# Fitting a nanobody to a BON domain

How does a binder grip a surface where acidic side chains, hydrophobic residues and exposed backbone lie side by side? Covering the greasy parts is favorable, but each polar group that loses its water needs a new partner. That is the problem posed by this site on a BON domain-containing protein from a Gemmataceae bacterium.

Target sequence: MTLDTHECRIDPGCQEILDELEARVRNSLGGRLQDFRILRQDGCLILQGRATSYYVKQLAQHHVQACSELPVLANDIEVV

Starting nanobody: QVQLQESGGGLVQAGGSLRLSCAASGSVFGIQAMGWYRQAPGKEREFVATILSGGRTSYADSVKGRFTISRDNAKNTVYLQMNSLKPEDTAVYYCAVILPDPDDPFRGEIYWGQGTQVTVSS

This is the structural model for those sequences.
């Protein structure tokens, strides 16, 4: 599935639009990750949401880190 | 504990250039990111630029095209090349590094330098 939208286009560096990164991660993890959000604060990212396991919480962070130009300062995803 | 030593600030005319440096020493293993922030008198600290350990960079909109962040991994040193300086770039510039929290794999900690003054005269 290609993001043909503007440049944004998330290039392989995946840095242009946080909303698209949120959607990509959400689609990758499906129902295992709910209410996923990426907050941008002071040049850093904070992750929120609910995950079914610590593995899913870790995967969400790895997906964000693979695509983001900003560091993840905190992963506040709750494991339920 | 990590220590950060900034240098390179000073007084410069509008349109000029400066290069800031920040060397990290001490407990530097695992630095996730290094970056620059700035604070003008009476304003909140604002993000300027960051560089991730893998080399990807990000910039505040106000400095894109004029500032370049780079890093020397062997020296654990980050640089900020500031070109086309404007009076509104006047601020104390702070180096920052993000290290992983050893007790929480899902959180990092930010460490700050003492700051270096940059003053751009018109």
């Amino acid at each position: 599935m290609t993001l043909d939208t503007h440049e944004c286009r998330i290039d392989p560096g995946c840095q242009e639009i946080l909303d698209e990164l949120e959607a990509r991660v959400r689609n990758s993890l499906g129902g295992r990750l709910q209410d996923f959000r990426i907050l941008r604060q002071d040049g850093c990212l904070i992750l929120q949401g609910r995950a079914t396991s610590y593995y899913v919480k870790q995967l969400a962070q790895h997906h964000v880190q693979a695509c983001s130009e900003l560091p993840v300062l905190a992963n506040d995803i709750e494991v339920v | 504990q990590v220590q950060l030593q900034e240098s390179g600030g000073g007084l410069v005319q509008a349109g000029g250039s400066l290069r800031l440096s920040c060397a990290a020493s001490g407990s530097v293993f695992g630095i996730q990111a290094m970056g620059w922030y700035r604070q003008a008198p009476g304003k909140e600290r604002e993000f300027v630029a960051t560089i991730l350990s893998g080399g990807r960079t990000s910039y505040a909109d106000s400095v894109k095209g004029r500032f370049t962040i780079s890093r020397d991994n062997a020296k654990n040193t980050v640089y900020l090349q500031m070109n086309s300086l404007k009076p509104e770039d006047t601020a104390v510039y702070y180096c920052a590094v993000i290290l992983p929290d050893p007790d929480d794999p899902f959180r990092g900690e930010i460490y700050w330098g003492q700051g270096t003054q940059v003053t751009v005269s018109s």

Every structure and outcome here comes from computation, not from a binding experiment. Numbering is sequential along each chain, with no antibody scheme applied. Each round mutates the reference, the best nanobody so far; CDR1, CDR2 and CDR3 are its binding loops.

## CDR3 and the target's strand

Q: In round 1, is p.Ser58Asn/p.Phe106Gln predicted to bind tighter, looser or the same? Binder Ser58 rests against target Glu69 and Leu70. Binder Phe106 contacts target Tyr54, Lys57, Gln58 and Asn75, sharing a backbone hydrogen bond with the last.

A: Far looser, with no reliable pose. Losing the aromatic ring's packing is a plausible cause, though either mutation could be responsible.

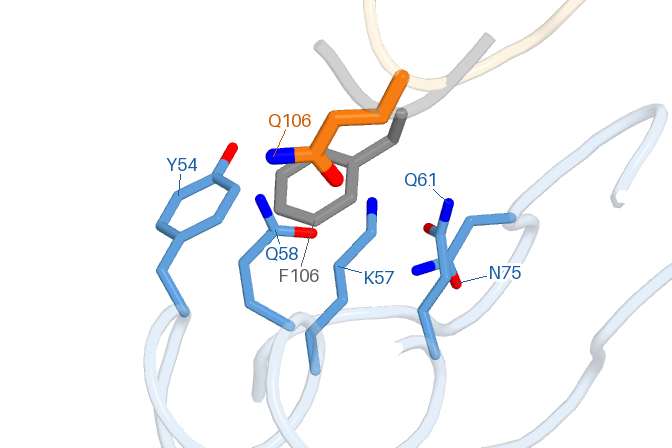
Mutation p.Phe106Gln, with the old side chain in gray, the new in orange, and target Tyr54, Lys57, Gln58, Gln61 and Asn75 in blue. Only one of the repeated predictions is pictured each time, with dashes for its possible hydrogen bonds; the text follows the consensus of the predictions, so the two can differ.

Q: Would p.Pro102Glu/p.Gly108Gln bind less well than the reference? Binder Pro102 has no lasting contact, while Gly108 pairs its backbone with that of target Leu73.

A: No, predicted binding is about the same. Binder Glu102 stays free, Gln108 keeps the backbone bond and leans on target Leu73, and binder Arg107 reaches target Ala74. The extra contacts bring no evident benefit.

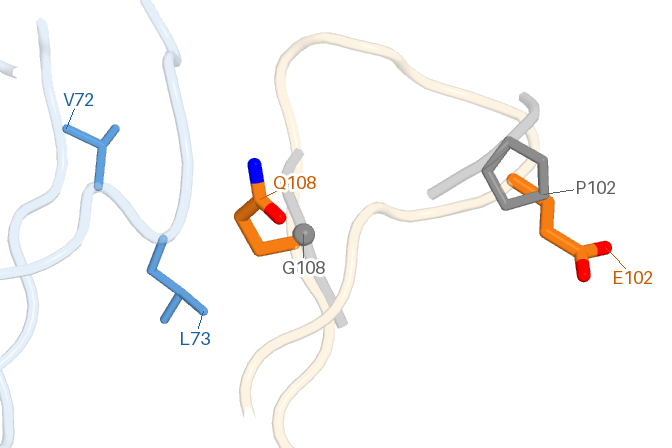
Mutations p.Pro102Glu/p.Gly108Gln, with target Val72 and Leu73.

Q: Would p.Pro105Tyr/p.Ile110Val make the complex more or less stable? Binder Pro105 lacks a consistent partner, and Ile110 touches target Leu73.

A: About equally stable, as modelled. Binder Val110 still reaches target Leu73. Binder Tyr105 meets target Gln58 while binder Phe106 loses target Tyr54, perhaps an even trade.

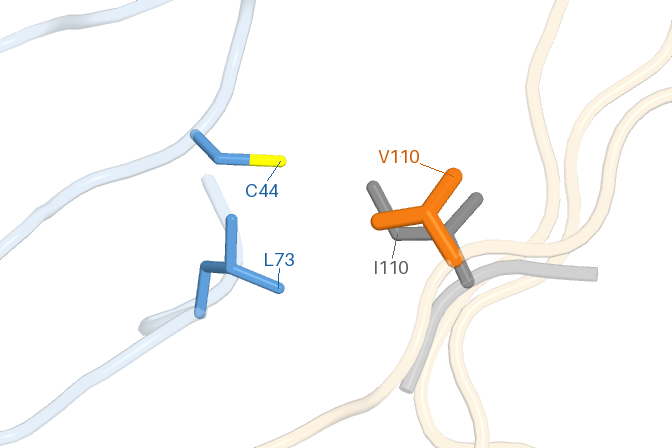
Mutation p.Ile110Val, with target Cys44 and Leu73.

Q: What does p.Ile98Val/p.Phe106Val do to affinity? Binder Ile98 sits against target Pro71, and binder Phe106 spans a target helix and strand.

A: It sharply reduces predicted affinity, and the pose becomes uncertain. Both replacements are hydrophobic but smaller, suggesting that reach or shape matters at one position or both.

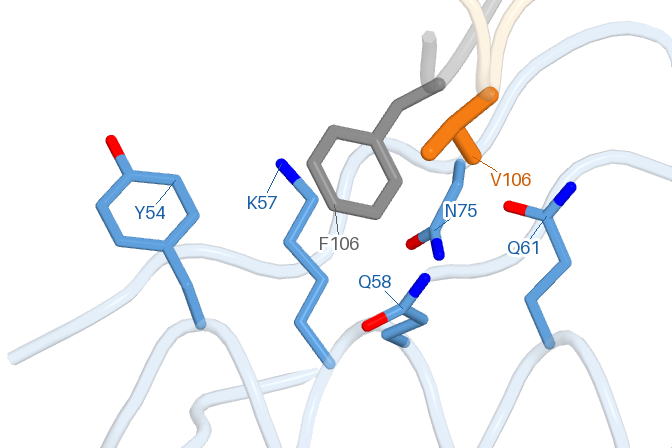
Mutation p.Phe106Val overlaid on the reference pose, with target Tyr54, Lys57, Gln58 and Asn75.

## CDR2 and the loop around target Glu69

Q: Would p.Arg56Asp/p.Ile98Ser compromise the binder's hold? Binder Arg56 hydrogen-bonds to the backbone of target Gln65, Ala66 and Ser68, while binder Ile98 covers target Pro71.

A: Yes, severely, according to the prediction, which finds no dependable pose. Aspartate cannot donate hydrogen bonds to backbone carbonyls as arginine can, and serine offers little hydrophobic surface, so both may hurt.

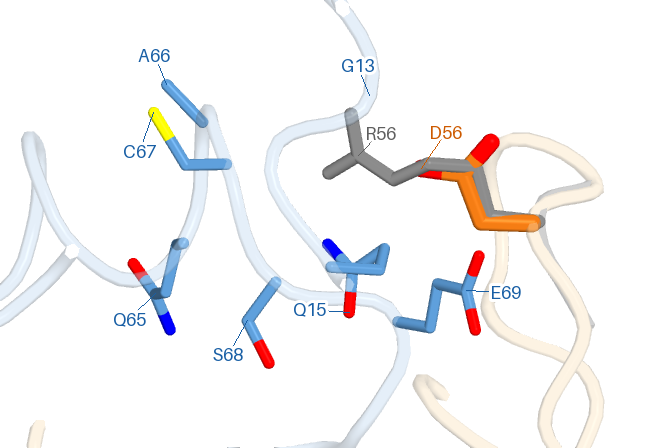
Mutation p.Arg56Asp overlaid on the reference pose, with target residues including Gln65 through Glu69.

Q: Can p.Thr50Ala/p.Ser58Met out-bind the reference? Binder Thr50 grazes target Glu69, Leu70 and Pro71, and binder Ser58 lies against the first two.

A: No, it is predicted to fall far short. No clear binding mode emerges, but methionine may be too bulky for serine's place.

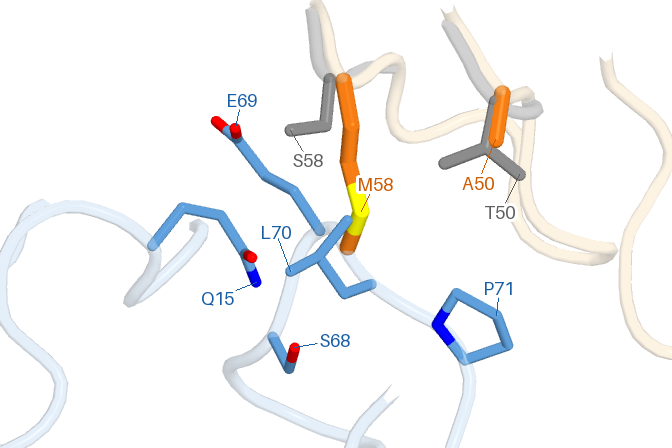
Mutations p.Thr50Ala/p.Ser58Met overlaid on the reference pose, with target Glu69, Leu70 and Pro71.

Q: What is the verdict on p.Arg56His/p.Arg107Tyr: tighter, looser or the same? Binder Arg56 holds the backbone where a target helix ends, and binder Arg107 forms a salt bridge with target Asp76.

A: Much looser in the model, with no trustworthy contacts to inspect. Removing two long, positive side chains probably suits this acidic site poorly.

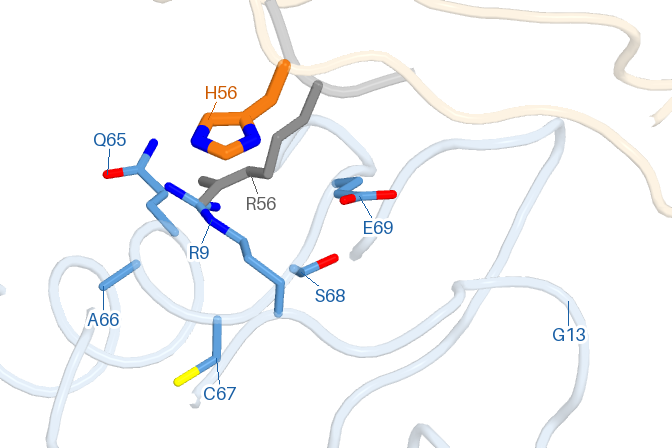
Mutation p.Arg56His, with target residues including Gln65, Ala66 and Ser68.

Q: Would p.Ser58Asp/p.Arg107Lys bind less well than the reference? Binder Ser58 adjoins target Glu69 and Leu70, and binder Arg107 pairs with target Asp76.

A: Yes, predicted binding is far weaker and the pose unresolved. The new aspartate may repel target Glu69, and lysine may keep arginine's charge without matching its geometry.

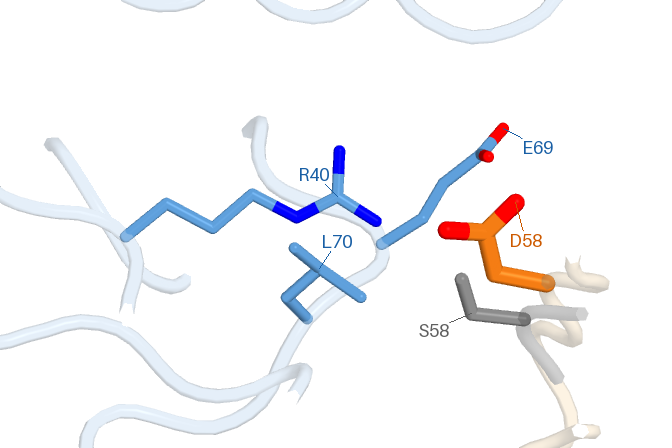
Mutation p.Ser58Asp, with target Arg40, Glu69 and Leu70.

Q: With p.Leu52Tyr/p.Gly108Ile, is the complex more or less stable? Binder Leu52 lies across target Glu69, Leu70 and Pro71; binder Gly108 bonds to the backbone of target Leu73.

A: Less stable, as computed. Binder Tyr52 has no lasting contact, while Ile108 keeps the backbone bond and touches target Val72 and Leu73. The nanobody shifts: its Ala33 leaves target Pro71, its Tyr37 leaves target Asp42, and its Glu44 gains a salt bridge to target Arg40. Either larger side chain could drive the move.

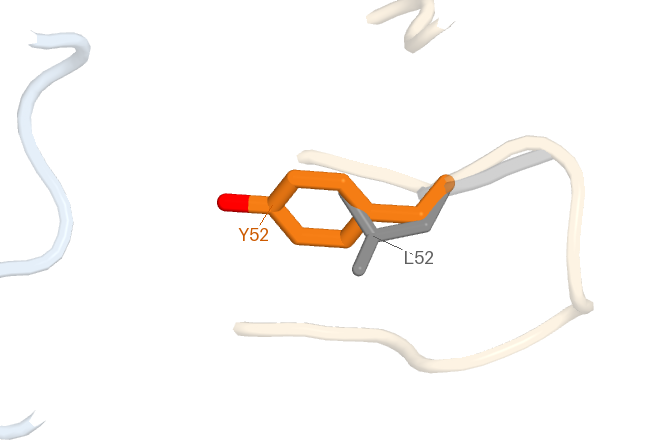
Mutation p.Leu52Tyr, with the reference binder overlaid on the variant's pose and no target residue near enough to draw.

## Around target Asp42, Gln65 and Leu73

Q: What does p.Ile110Arg do to affinity? Binder Ile110 contacts target Leu73.

A: It raises predicted affinity, and this variant replaces the starting design as the reference. Binder Arg110 lies against target Asp42, forming a salt bridge and a hydrogen bond to its backbone, while binder Ile98 picks up target Leu73. Arginine's length and charge likely explain the gain.

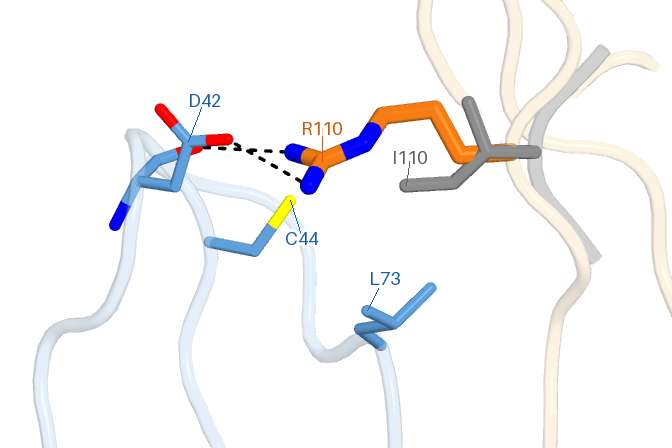
Mutation p.Ile110Arg, with target Asp42, Cys44 and Leu73.

Q: Is p.Thr57Ala likely to compromise the hold? Binder Thr57 only brushes target Glu69.

A: Unlikely; the modelled hold is about the same. Alanine makes a similar glancing contact, so threonine's hydroxyl seems to contribute little. The reference stands.

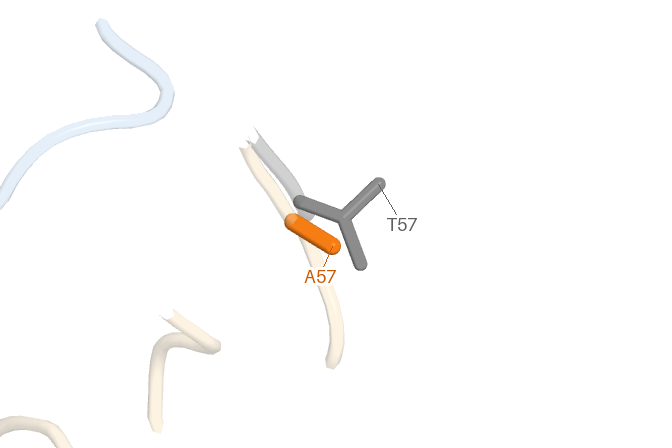
Mutation p.Thr57Ala, with no target residue near enough to draw.

Q: Can p.Pro105Val/p.Gly108Ala out-bind the reference? Binder Pro105 has no regular contact, and Gly108 offers only its backbone bond to target Leu73.

A: Yes, in the prediction, and both mutations carry forward. Binder Ala108 keeps that bond and adds packing against target Leu73, which binder Ile98 releases. Binder Val105 skims target Gln61. The added methyl or the removal of proline may help. Touching target Leu73 is no guarantee, since glutamine and isoleucine also do so in earlier pairs without a gain.

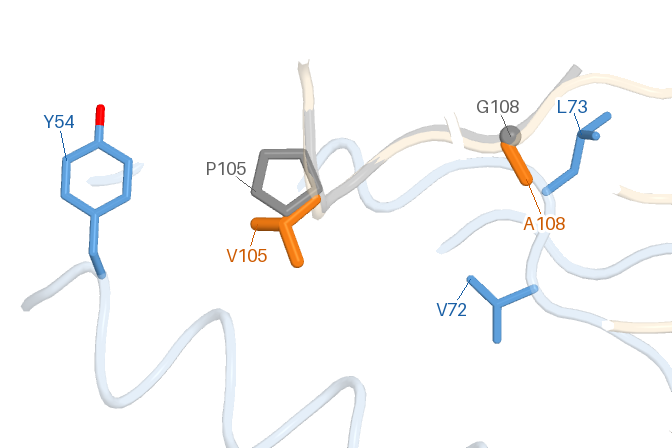
Mutations p.Pro105Val/p.Gly108Ala, with target Tyr54, Val72 and Leu73.

Q: Tighter, looser or the same with p.Gly54Asn? Binder Gly54 has no consistent partner on the target.

A: About the same, by prediction, so it is not kept. Asparagine finds no partner either, and binder Arg56 loses its bond to the backbone of target Gln65 at no apparent cost.

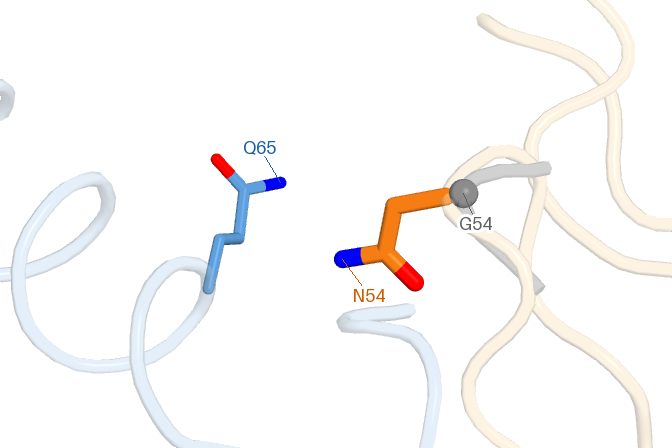
Mutation p.Gly54Asn, with target Gln65.

Q: Would p.Phe106Met/p.Arg107Leu bind less well than the reference? Binder Phe106 nestles among target Tyr54, Lys57, Gln58 and Asn75, and binder Arg107 bridges to target Asp76.

A: Yes, it is expected to bind far less well, and its placement is uncertain. Flexible or branched hydrophobic groups probably cannot replace the combination of a flat ring and a salt bridge.

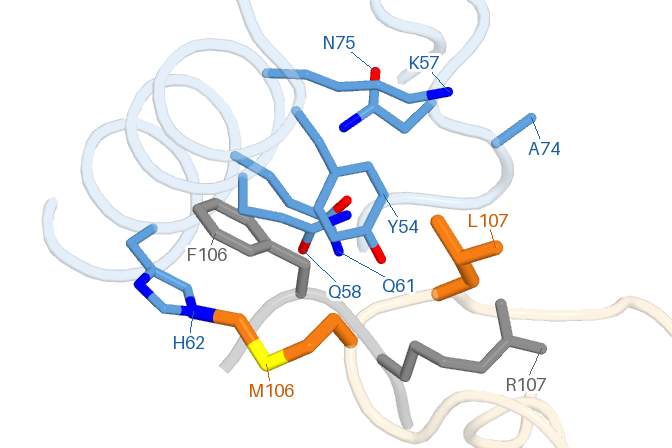
Mutations p.Phe106Met/p.Arg107Leu, with target residues including Tyr54, Lys57, Gln58 and Asn75.

## The binding loops around target Pro71

Q: Does p.Phe29Ser/p.Ala108Tyr leave the complex more or less stable? Binder Phe29 makes no lasting contact, while Ala108 touches target Leu73 and bonds to its backbone.

A: More stable in the model, making this the new reference. Binder Tyr108 keeps both interactions and hydrogen-bonds to target Gln65, whose backbone loses its bond from binder Arg56. Binder Ser29 stays free, but nearby Gln32 now touches target Pro71 and bonds to target Gln65 and the backbone of target Val72. This network plausibly explains the gain, and either mutation could help organize it.

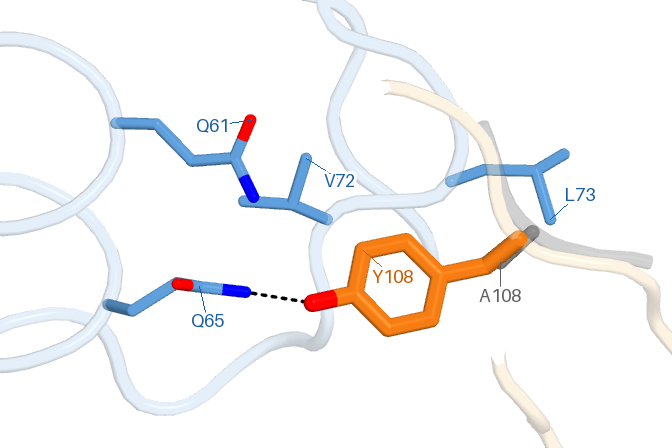
Mutation p.Ala108Tyr, with target Gln61, Gln65, Val72 and Leu73.

Q: Would p.Gln32Ala/p.Arg110Asn compromise the hold? Binder Gln32 engages target Gln65, Pro71 and Val72, and binder Arg110 pairs with target Asp42.

A: Yes, the predicted hold is far weaker, without a settled pose. Alanine cannot make glutamine's side-chain hydrogen bonds, and asparagine lacks arginine's charge and reach, so both may contribute.

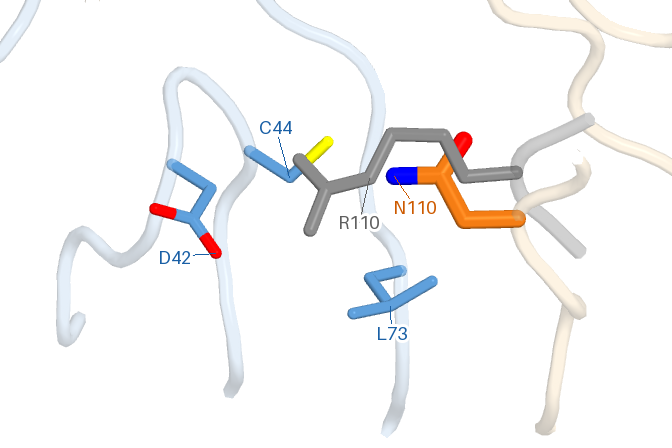
Mutation p.Arg110Asn, with target Asp42, Cys44 and Leu73.

Q: Can p.Ser58Pro out-bind the reference? Binder Ser58 rests against target Glu69.

A: No, its computed binding falls far short. Proline keeps that contact, yet binder Gln32 loses its hydrogen bonds to target Gln65 and Val72 and its contact with target Pro71. The local contacts do not explain this; proline may distort the binder's backbone.

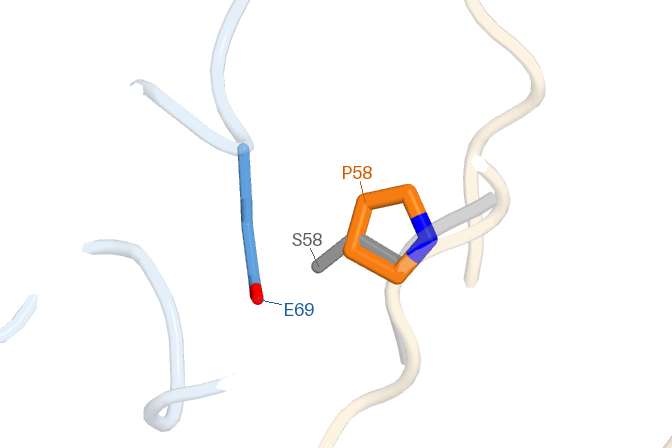
Mutation p.Ser58Pro beside target Glu69, with the reference binder overlaid on the variant's pose.

Q: What does p.Gln32Trp/p.Ile98Trp do to affinity? Binder Gln32 hydrogen-bonds to target Gln65 and Val72, and both original residues touch target Pro71.

A: It greatly reduces predicted affinity. Binder Trp32 touches the same neighbors without the hydrogen bonds, and Trp98 contacts target Cys44 and Pro71. Binder Tyr108 loses its bond to target Gln65 and its packing against target Leu73. The bulky rings seem to disrupt the polar network, and a new salt bridge from binder Lys64 to target Asp11 does not compensate.

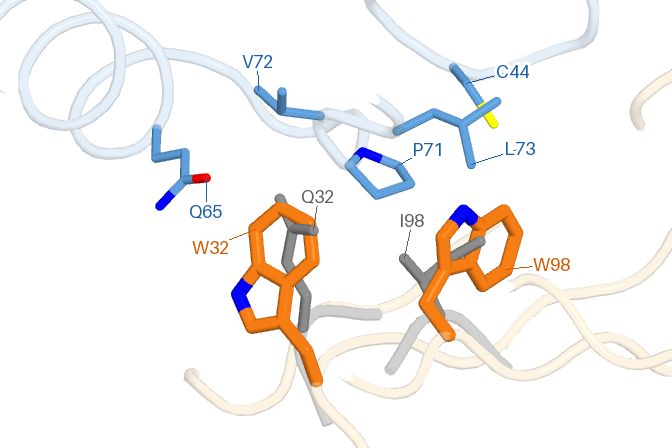
Mutations p.Gln32Trp/p.Ile98Trp, with target Cys44, Gln65, Pro71, Val72 and Leu73.

## The whole interface

The best design is p.Phe29Ser/p.Pro105Val/p.Gly108Tyr/p.Ile110Arg. It has a confidently modelled interface and is predicted to bind far better than the start.

Final sequence: QVQLQESGGGLVQAGGSLRLSCAASGSVSGIQAMGWYRQAPGKEREFVATILSGGRTSYADSVKGRFTISRDNAKNTVYLQMNSLKPEDTAVYYCAVILPDPDDVFRYERYWGQGTQVTVSS

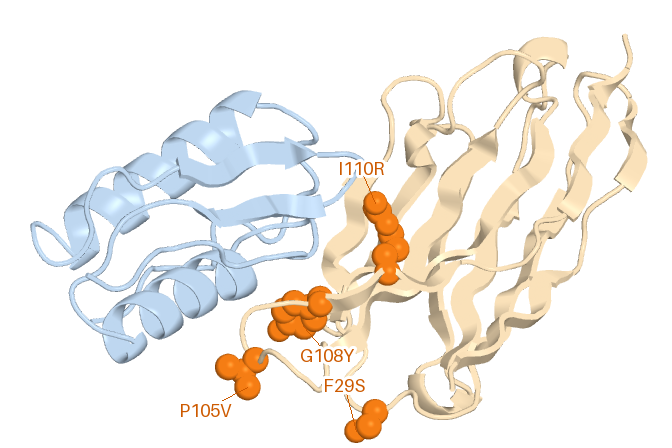
The final complex, with the target pale blue, the binder pale orange and side chains that differ from the start as orange spheres.

The predictions favor polar partners arranged around well-fitted hydrophobic contacts. The clearest preference is arginine at binder position 110, joining framework Tyr37 and Arg45 around target Asp42. They also favor a design in which binder Tyr108 and Gln32 hydrogen-bond to target Gln65 while CDR3 keeps its backbone bonds to target Leu73 and Asn75.

On evidence from paired mutations only, they favor keeping the binder's aromatic Phe106, its aliphatic Leu52 and Ile98 against target Pro71, its Arg56 at the target's helix end and its Arg107 opposite target Asp76. Binder positions 29, 54, 57, 102 and 105 tolerate the changes tried.

They argue against stripping the interface arginines, placing tryptophans at binder positions 32 and 98 together, or replacing binder Ser58. Every variant lacking that small serine is predicted to bind far worse, though only proline is tested alone.